Student: Which surface does this antibody Fv cover on its target, a phosphopantetheine-binding protein from Pseudomonadota? Here are the sequences.

Target: MTHDEVELSPLVAEIKNLLKENDVRLSDNFIELGGNSLLAMAIVEKLQRCNGIKIDLAQLLSKQIGEVKLSFFKQLDAE

Starting design: VH: EVQLQESGPSLVKPSQTLSLTCSVTGDPSNIEVWSWIRKFPGNKLEYMGYILSSGSAGYHPSLKSRISITRDTSKNQHYLQLSSVTTEDTATYYCANAPLEYWGEGTLVTVSA VL: DIVLTQSPATLSVTPGDSVSLSCRASQSVGKNLHWYQQKSHESPRLLIKYASTLESGIPSRFSGSGSGTDFTLSINSVETEDFGMYFCQQDLSIPLTFGGGTKLEIK

Here is the predicted structure of the unmutated complex.
């Protein structure tokens, strides 16, 4: 399974929830939708805790949502 | 839709730990991030740190060695502890949500021998 | 840390004057720059979010402009209730930082 098959839906769902925005598109930028660094930290923490997904804070703050890379945490890294 | 209120001692001696409580009323269910801010004499504002609904906290680098932010979700309260205080920690302390739209009334803490 | 420099430090005006307050960031904050008012013995009140968006309940005589590093808060026809401190604040980079403030006072 390639890295590109990691689903972006948990990221989009959390952005919708935190910003109270129903229209979140992969071409949107989180900051331009009304995000900030504290909300980005909250998203990163929640996806890690609830979904086992690692995302880069700097990418969430700077890239289009669809361009933010997602990966699963490796068990050896958690040890 | 939320109201925040700081409480704790107004006078703390140097080298002691400053402990403050933020009590939250209303409906906080849509608020993920809670912040502590202080305002020094001379109107300088400093963002001290935050706590997430998960209980995870983060701190301003200059305070990291002596600050702790915690919460009790059953009481809708968030706590600030600042250890080893000096007179330079004299300030008005605020709790707020993030984004910084809801602020508590603030509480003046004086550090004096 | 992103340093926000506000100018002037004090601005003395007569009610009815129109004024502009400056906030300059040491590096780009995009549009993540917010403006607060703080009157004596009160908590800060959010006026403008994301550089130019007026917060609900704030009079339309307040407006904000700018992006990147240079930002302006404008008050058209200052009223007596507007005197107090004004702070800018950025939330693009951690730690969040505030400007040093501008005191708006009666001439």
């Amino acid at each position: 399974m390639t890295h590109d098959e990691v689903e972006l839906s948990p990221l989009v769902a959390e952005i919708k929830n935190l910003l109270k925005e129903n229209d979140v598109r992969l071409s949107d930028n989180f900051i331009e939708l009304g995000g900030n660094s504290l909300l980005a930290m909250a998203i990163v923490e929640k996806l890690q805790r609830c979904n086992g997904i690692k995302i880069d804070l700097a990418q969430l703050l700077s890239k289009q949502i669809g361009e933010v890379k997602l990966s699963f945490f490796k068990q050896l890294d958690a040890e | 839709e939320v109201q925040l209120q700081e409480s704790g001692p107004s006078l703390v001696k140097p080298s002691q730990t400053l402990s403050l409580t933020c009590s939250v009323t209303g409906d906080p269910s849509n608020i993920e991030v809670w912040s502590w801010i202080r305002k020094f004499p001379g109107n300088k504002l400093e963002y001290m740190g935050y706590i997430l609904s998960s209980g995870s906290a983060g701190y301003h680098p200059s305070l990291k060695s002596r600050i702790s932010i915690t919460r009790d979700t059953s009481k809708n309260q968030h706590y600030l502890q600042l250890s080893s205080v000096t007179t330079e920690d004299t300030a008005t302390y605020y709790c707020a949500n993030a984004p910084l739209e809801y602020w508590g009334e603030g509480t003046l803490v004086t550090v004096s021998a | 840390d992103i340093v926000l420099t506000q100018s002037p430090a004090t601005l003395s005006v007569t009610p009815g004057d129109s004024v502009s307050l400056s906030c300059r960031a040491s590096q780009s904050v995009g549009k993540n720059l917010h403006w607060y008012q703080q009157k004596s013995h009160e908590s800060p009140r959010l006026l403008i979010k994301y550089a130019s968006t007026l917060e609900s309940g704030i009079p339309s005589r307040f407006s904000g402009s700018g992006s990147g590093t240079d930002f302006t808060l404008s008050i058209n026809s200052v009223e007596t209730e507007d005197f107090g401190m004004y702070f800018c604040q950025q939330d693009l980079s951690i730690p969040l930082t505030f400007g040093g403030g501008t005191k708006l006072e009666i001439k």

Tutor: It covers a mostly helical patch, with target Leu38 lying against heavy-chain Val33, Tyr47, Tyr50 and Ala98 and light-chain Leu96. The light chain hydrogen-bonds to the target loop from Gly34 to Asn36, while the heavy chain reaches the charged Lys20, Glu45 and Arg49. Numbering is sequential along each chain. All structures and binding outcomes here are computed, not measured.

Student: The first round tries heavy-chain p.Leu52Ala. What happens?

Tutor: The modelled interface deteriorates sharply. Leu52 rests against target Ala42 and Glu45, and the alanine variant has no reliable pose. A lone methyl group is probably too short to cover that stretch of helix.

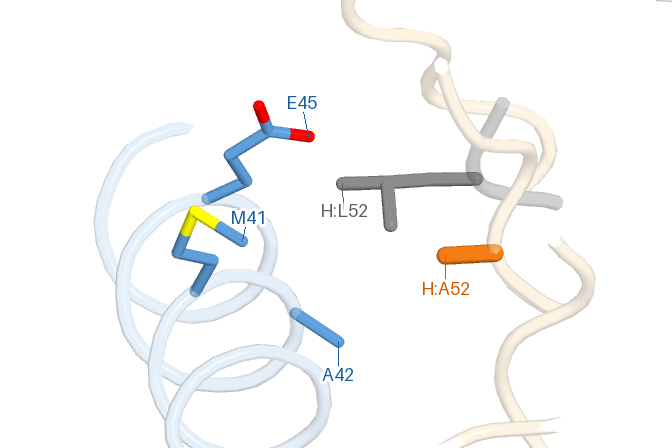
Heavy-chain p.Leu52Ala near target Met41, Ala42 and Glu45, with the old side chain gray, the new one orange and target residues blue. Dashes in these pictures mark polar contacts in a single prediction; some don't hold up in repeat predictions, and the text doesn't count them.

Student: What about heavy-chain p.Tyr50Arg?

Tutor: It scores far below the starting design. The tyrosine ring lies against target Leu38, whereas the arginine variant cannot be placed with confidence. Trading an aromatic face for a positive charge plausibly suits this hydrophobic spot poorly.

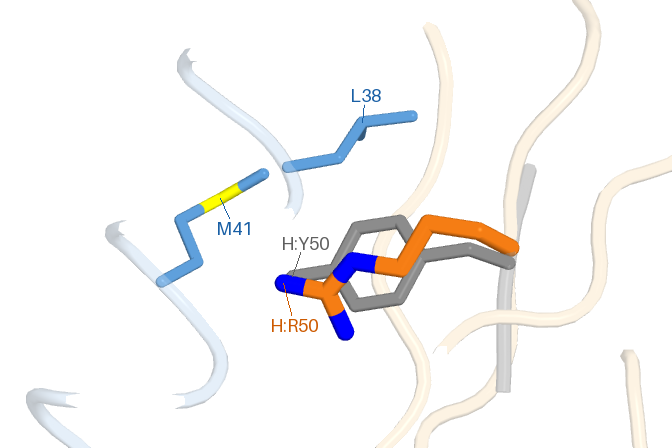
Heavy-chain p.Tyr50Arg beside target Leu38 and Met41.

Student: And light-chain p.Leu96Gly?

Tutor: That is predicted to bind worse. Leu96 also touches target Leu38, and glycine has no side chain to offer. The new pose is uncertain, but lost packing and a looser loop are both reasonable explanations.

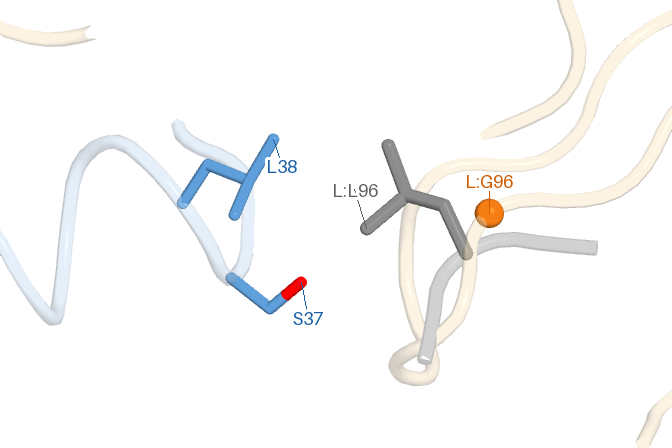
Light-chain p.Leu96Gly beside target Ser37 and Leu38.

Student: The next round combines heavy-chain p.Asn30Ala / light-chain p.Asp91Glu.

Tutor: The pair is inferior by the score. Asn30 hydrogen-bonds to target Lys20, and Asp91 to target Asn36 and Ser37. Alanine lacks the amide and glutamate moves the carboxylate outward, but with simultaneous edits and no dependable pose, neither can be singled out.

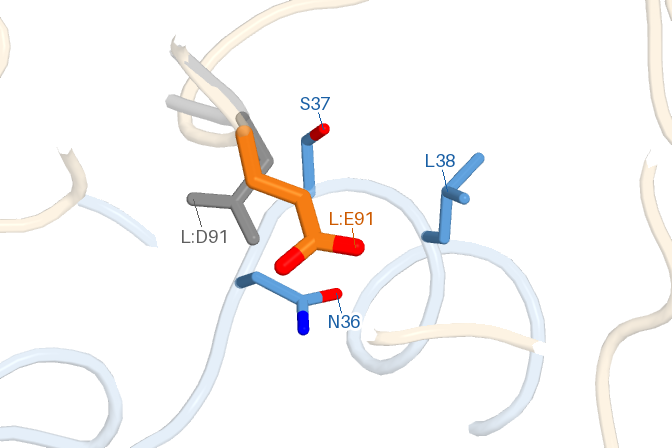
Light-chain p.Asp91Glu near target Asn36, Ser37 and Leu38, with the variant laid onto the earlier design's pose.

Student: How does light-chain p.Asn32His fare?

Tutor: The modelled interface improves greatly, making this the current lead. Asparagine hydrogen-bonds to the backbone of target Gly35. Histidine keeps that bond, adds one to the backbone of target Ile31, and nestles against Ile31 and Gly34. A flat, polar ring seems well suited to a glycine-rich loop with exposed backbone. Elsewhere, heavy-chain Glu32 gains a salt bridge to target Lys46 and heavy-chain Tyr50 reaches target Met41, though heavy-chain Tyr47 leaves target Leu38.

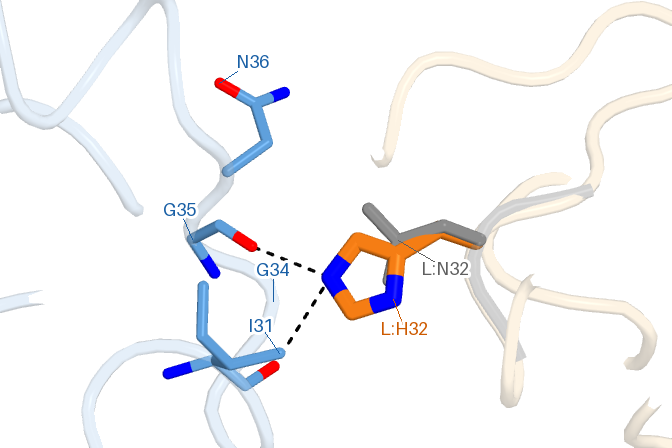
Light-chain p.Asn32His with target Ile31, Gly34, Gly35 and Asn36, the old binder laid onto the new pose.

Student: With that histidine kept, what does heavy-chain p.Ala98Val / light-chain p.Leu96Val do?

Tutor: It is predicted to bind much worse than the current lead. Val98 presses on target Leu38 and Leu39, which alanine only grazes, and Val96 still meets Leu38. However, heavy-chain Leu52 loses target Met41, heavy-chain Pro99 loses target Leu39, and heavy-chain Ser56 loses its hydrogen bond to target Glu45. Reshaping the packing around Leu38 may unsettle the wider fit.

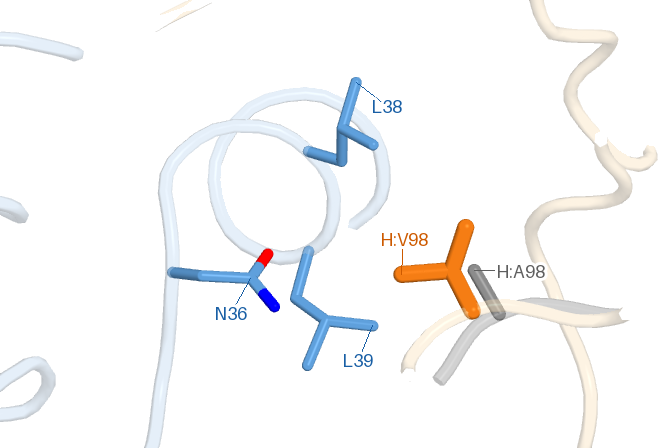
Heavy-chain p.Ala98Val near target Asn36, Leu38 and Leu39.

Student: What comes of light-chain p.Leu92Phe?

Tutor: This scores below the current lead. The backbone of Leu92 hydrogen-bonds to target Ser37, while phenylalanine loses that bond and merely brushes target Ile31. Heavy-chain Leu52 also slips off target Glu45. The bulkier ring may displace the loop for little packing in return.

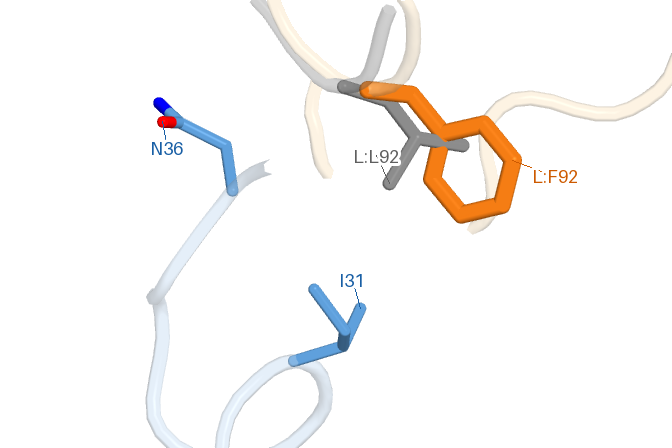
Light-chain p.Leu92Phe near target Ile31 and Asn36.

Student: And heavy-chain p.Ser53Met?

Tutor: It is superior by the score and becomes the current lead. Serine has no lasting target contact, whereas the longer, uncharged methionine just reaches target Arg49. That light touch hardly explains the gain, especially since other contacts disappear, including heavy-chain Ser56 with target Glu45 and light-chain Ile94 with target Met41.

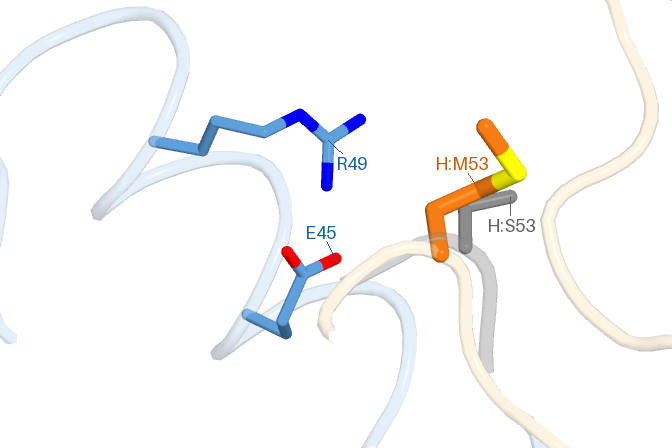
Heavy-chain p.Ser53Met beside target Glu45 and Arg49.

Student: Now the lead with Met53 receives heavy-chain p.Ala98Val alone.

Tutor: The score is essentially unchanged, so alanine stays. Valine turns a glancing contact into packing against target Leu38, with no evident benefit. This casts suspicion on light-chain p.Leu96Val, or on the combination, in the earlier pair, although that light-chain edit is not tested alone.

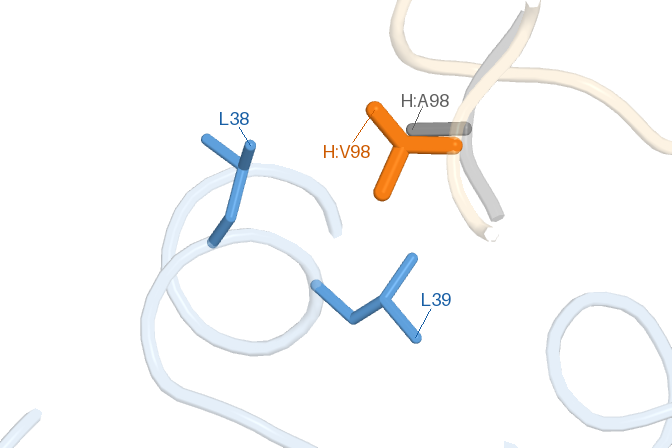
Heavy-chain p.Ala98Val beside target Leu38 and Leu39.

Student: What about heavy-chain p.Met53Lys?

Tutor: The modelled interface deteriorates. Lysine lies against target Arg49, which methionine only skims, but it brings one positive charge close to another. Repulsion probably outweighs the added contact, so methionine remains.

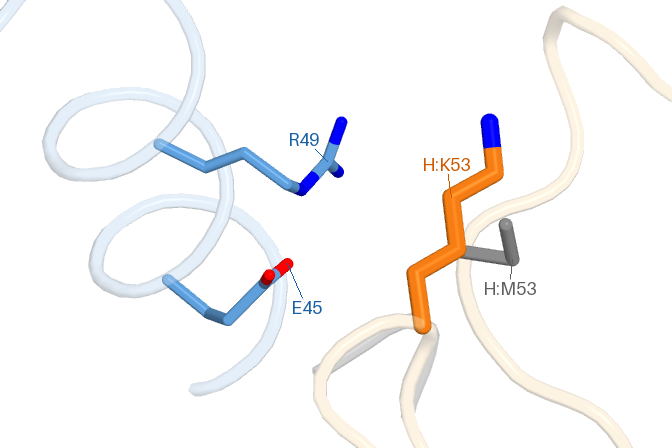
Heavy-chain p.Met53Lys beside target Glu45 and Arg49.

Student: How does heavy-chain p.Asn30Thr compare?

Tutor: It scores about level with the current lead and is not kept. Asn30 now sits against target Asn17, and threonine does the same. Either small polar side chain appears adequate there.

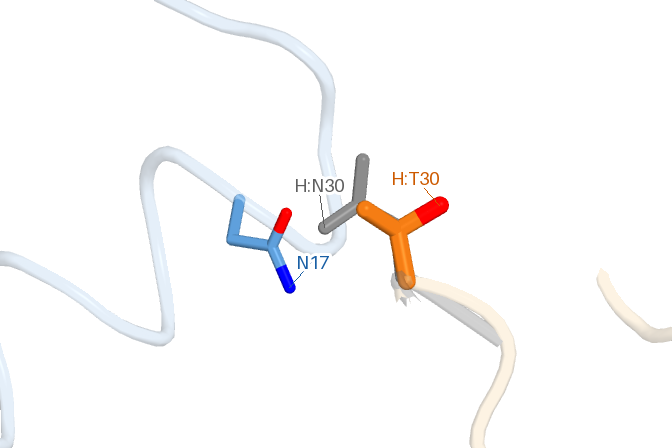
Heavy-chain p.Asn30Thr beside target Asn17.

Student: This round brings heavy-chain p.Glu101Asp / light-chain p.His32Asn.

Tutor: Together they are far inferior by the score. Glu101 forms a salt bridge with target Lys20, which the shorter aspartate does not maintain. Asparagine keeps the bond to target Gly35 but gives up histidine's hold on target Ile31. Heavy-chain Glu32 also loses its salt bridge to target Arg49. This round alone cannot divide the loss between the edits.

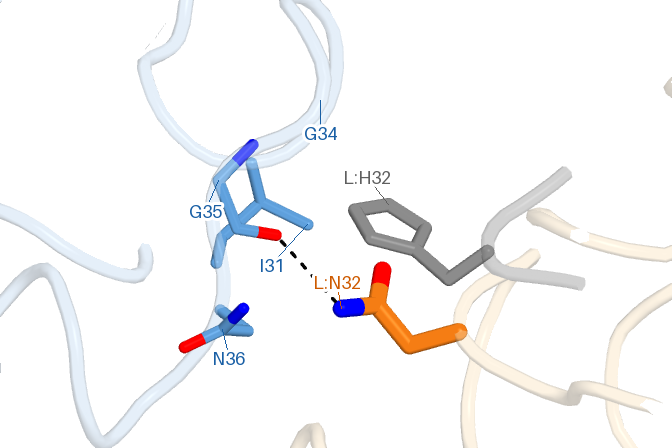
Light-chain p.His32Asn with target Ile31, Gly34, Gly35 and Asn36.

Student: What happens with heavy-chain p.Leu52Pro?

Tutor: Predicted binding is much worse. Leucine covers target Met41 and Ala42 in the current lead, and the proline variant yields no trustworthy pose. Proline may distort the loop, but like alanine it also lacks leucine's reach, which could explain both results.

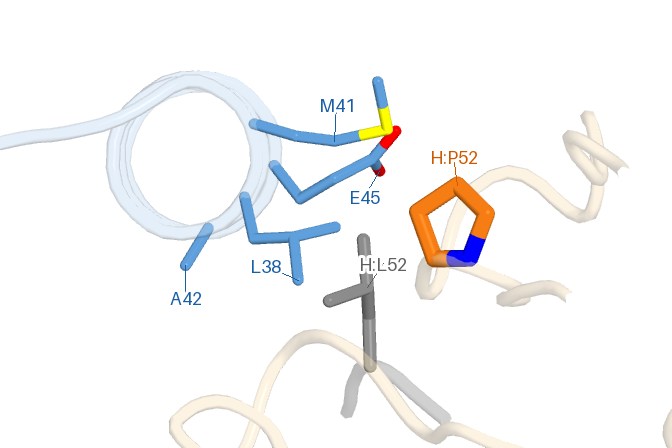
Heavy-chain p.Leu52Pro near target Leu38, Met41, Ala42 and Glu45.

Student: And light-chain p.Ser93Thr?

Tutor: The modelled interface neither improves nor deteriorates appreciably. Neither residue makes a persistent target contact, so the extra methyl group presumably has nothing to engage. Serine stays.

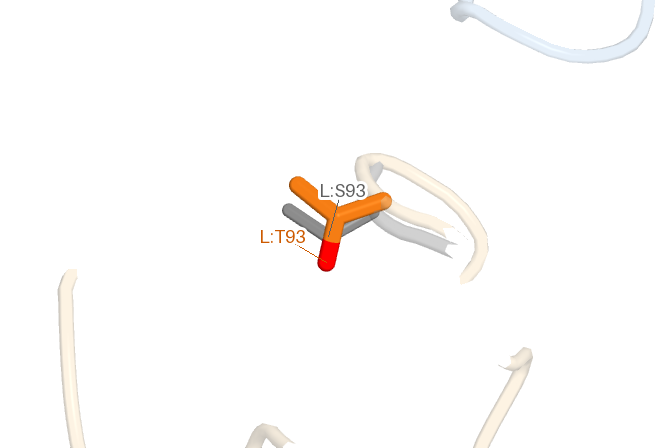
Light-chain p.Ser93Thr, with no target residue close enough to be drawn.

Student: What does light-chain p.His32Asn do by itself?

Tutor: It scores far below the current lead. The hydrogen bond and packing with target Ile31 vanish again, and heavy-chain Glu32 loses its salt bridges to target Lys46 and Arg49. Histidine may therefore help position the whole Fv. This reversal suffices for a large loss, leaving the effect of heavy-chain p.Glu101Asp unresolved.

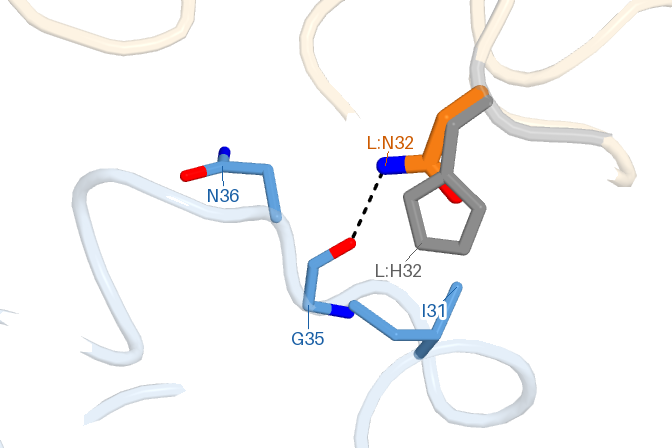
Light-chain p.His32Asn with target Ile31, Gly35 and Asn36, the old binder laid onto the new pose.

Student: How about heavy-chain p.Ser54Asn / light-chain p.Gly30Leu?

Tutor: The pair is predicted to bind better, and both edits enter the current lead. Asn54 keeps serine's packing against target Glu45 and adds a hydrogen bond to it through the backbone. Leu30 lightly touches target Ile31, where glycine has no stable contact, and heavy-chain Met53 settles against target Arg49. Closer contact at either edge could help, but neither edit is tested separately.

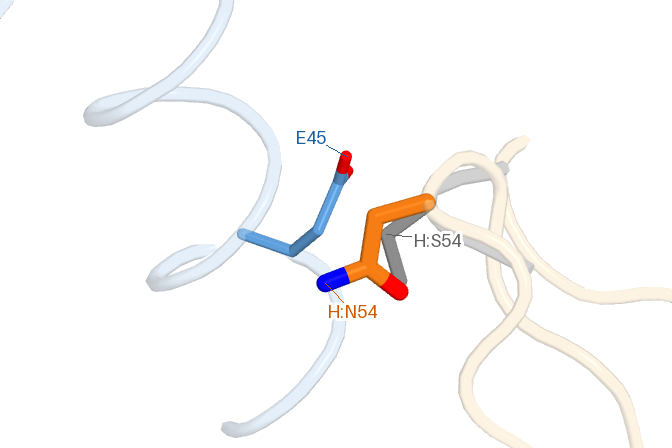
Heavy-chain p.Ser54Asn beside target Glu45.

Student: And light-chain p.Ile94Leu?

Tutor: It ties with the current lead, near enough, so isoleucine is retained. Both isomers rest against target Leu38, suggesting that this position tolerates either branching pattern.

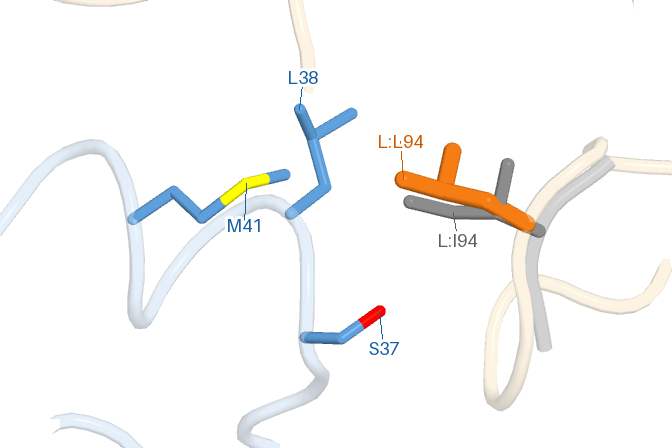
Light-chain p.Ile94Leu near target Ser37, Leu38 and Met41.

Student: Which design comes out best overall?

Tutor: The one carrying heavy-chain p.Ser53Met / p.Ser54Asn and light-chain p.Gly30Leu / p.Asn32His. It is predicted to bind far better than the start, with a confidently modelled interface.

Final design: VH: EVQLQESGPSLVKPSQTLSLTCSVTGDPSNIEVWSWIRKFPGNKLEYMGYILMNGSAGYHPSLKSRISITRDTSKNQHYLQLSSVTTEDTATYYCANAPLEYWGEGTLVTVSA VL: DIVLTQSPATLSVTPGDSVSLSCRASQSVLKHLHWYQQKSHESPRLLIKYASTLESGIPSRFSGSGSGTDFTLSINSVETEDFGMYFCQQDLSIPLTFGGGTKLEIK

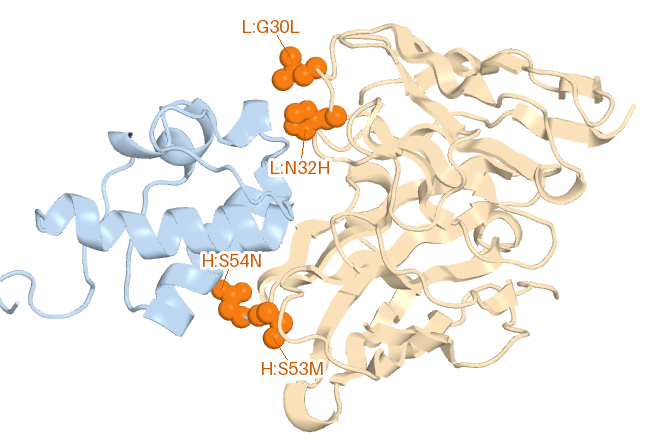
The whole final complex, with the target pale blue, the binder pale orange and side chains that differ from the start as orange spheres.

Student: So what does this target want from a binder?

Tutor: The predictions favor hydrophobic cover over target Leu38, Met41 and Ala42. That means keeping the ring of heavy-chain Tyr50, the reach of heavy-chain Leu52, and leucine at light-chain 96, with isoleucine or leucine at light-chain 94.

For the target backbone at Ile31, Gly34 and Gly35, they strongly favor histidine at light-chain 32, which both packs and hydrogen-bonds. Light-chain Tyr50 and Asp91 add bonds to target Gly34 and Asn36.

At the charged edge, they favor uncharged methionine at heavy-chain 53 beside target Arg49. Heavy-chain Glu32 pairs with target Lys46 and Arg49, and heavy-chain Glu101 with target Lys20, though neither is probed alone. Heavy-chain Asn54 and light-chain Leu30 are supported only as a pair.

They disfavor positive charge at heavy-chain 50 or 53, alanine or proline at heavy-chain 52, and, in the light chain, glycine at 96, phenylalanine at 92 and a return to asparagine at 32.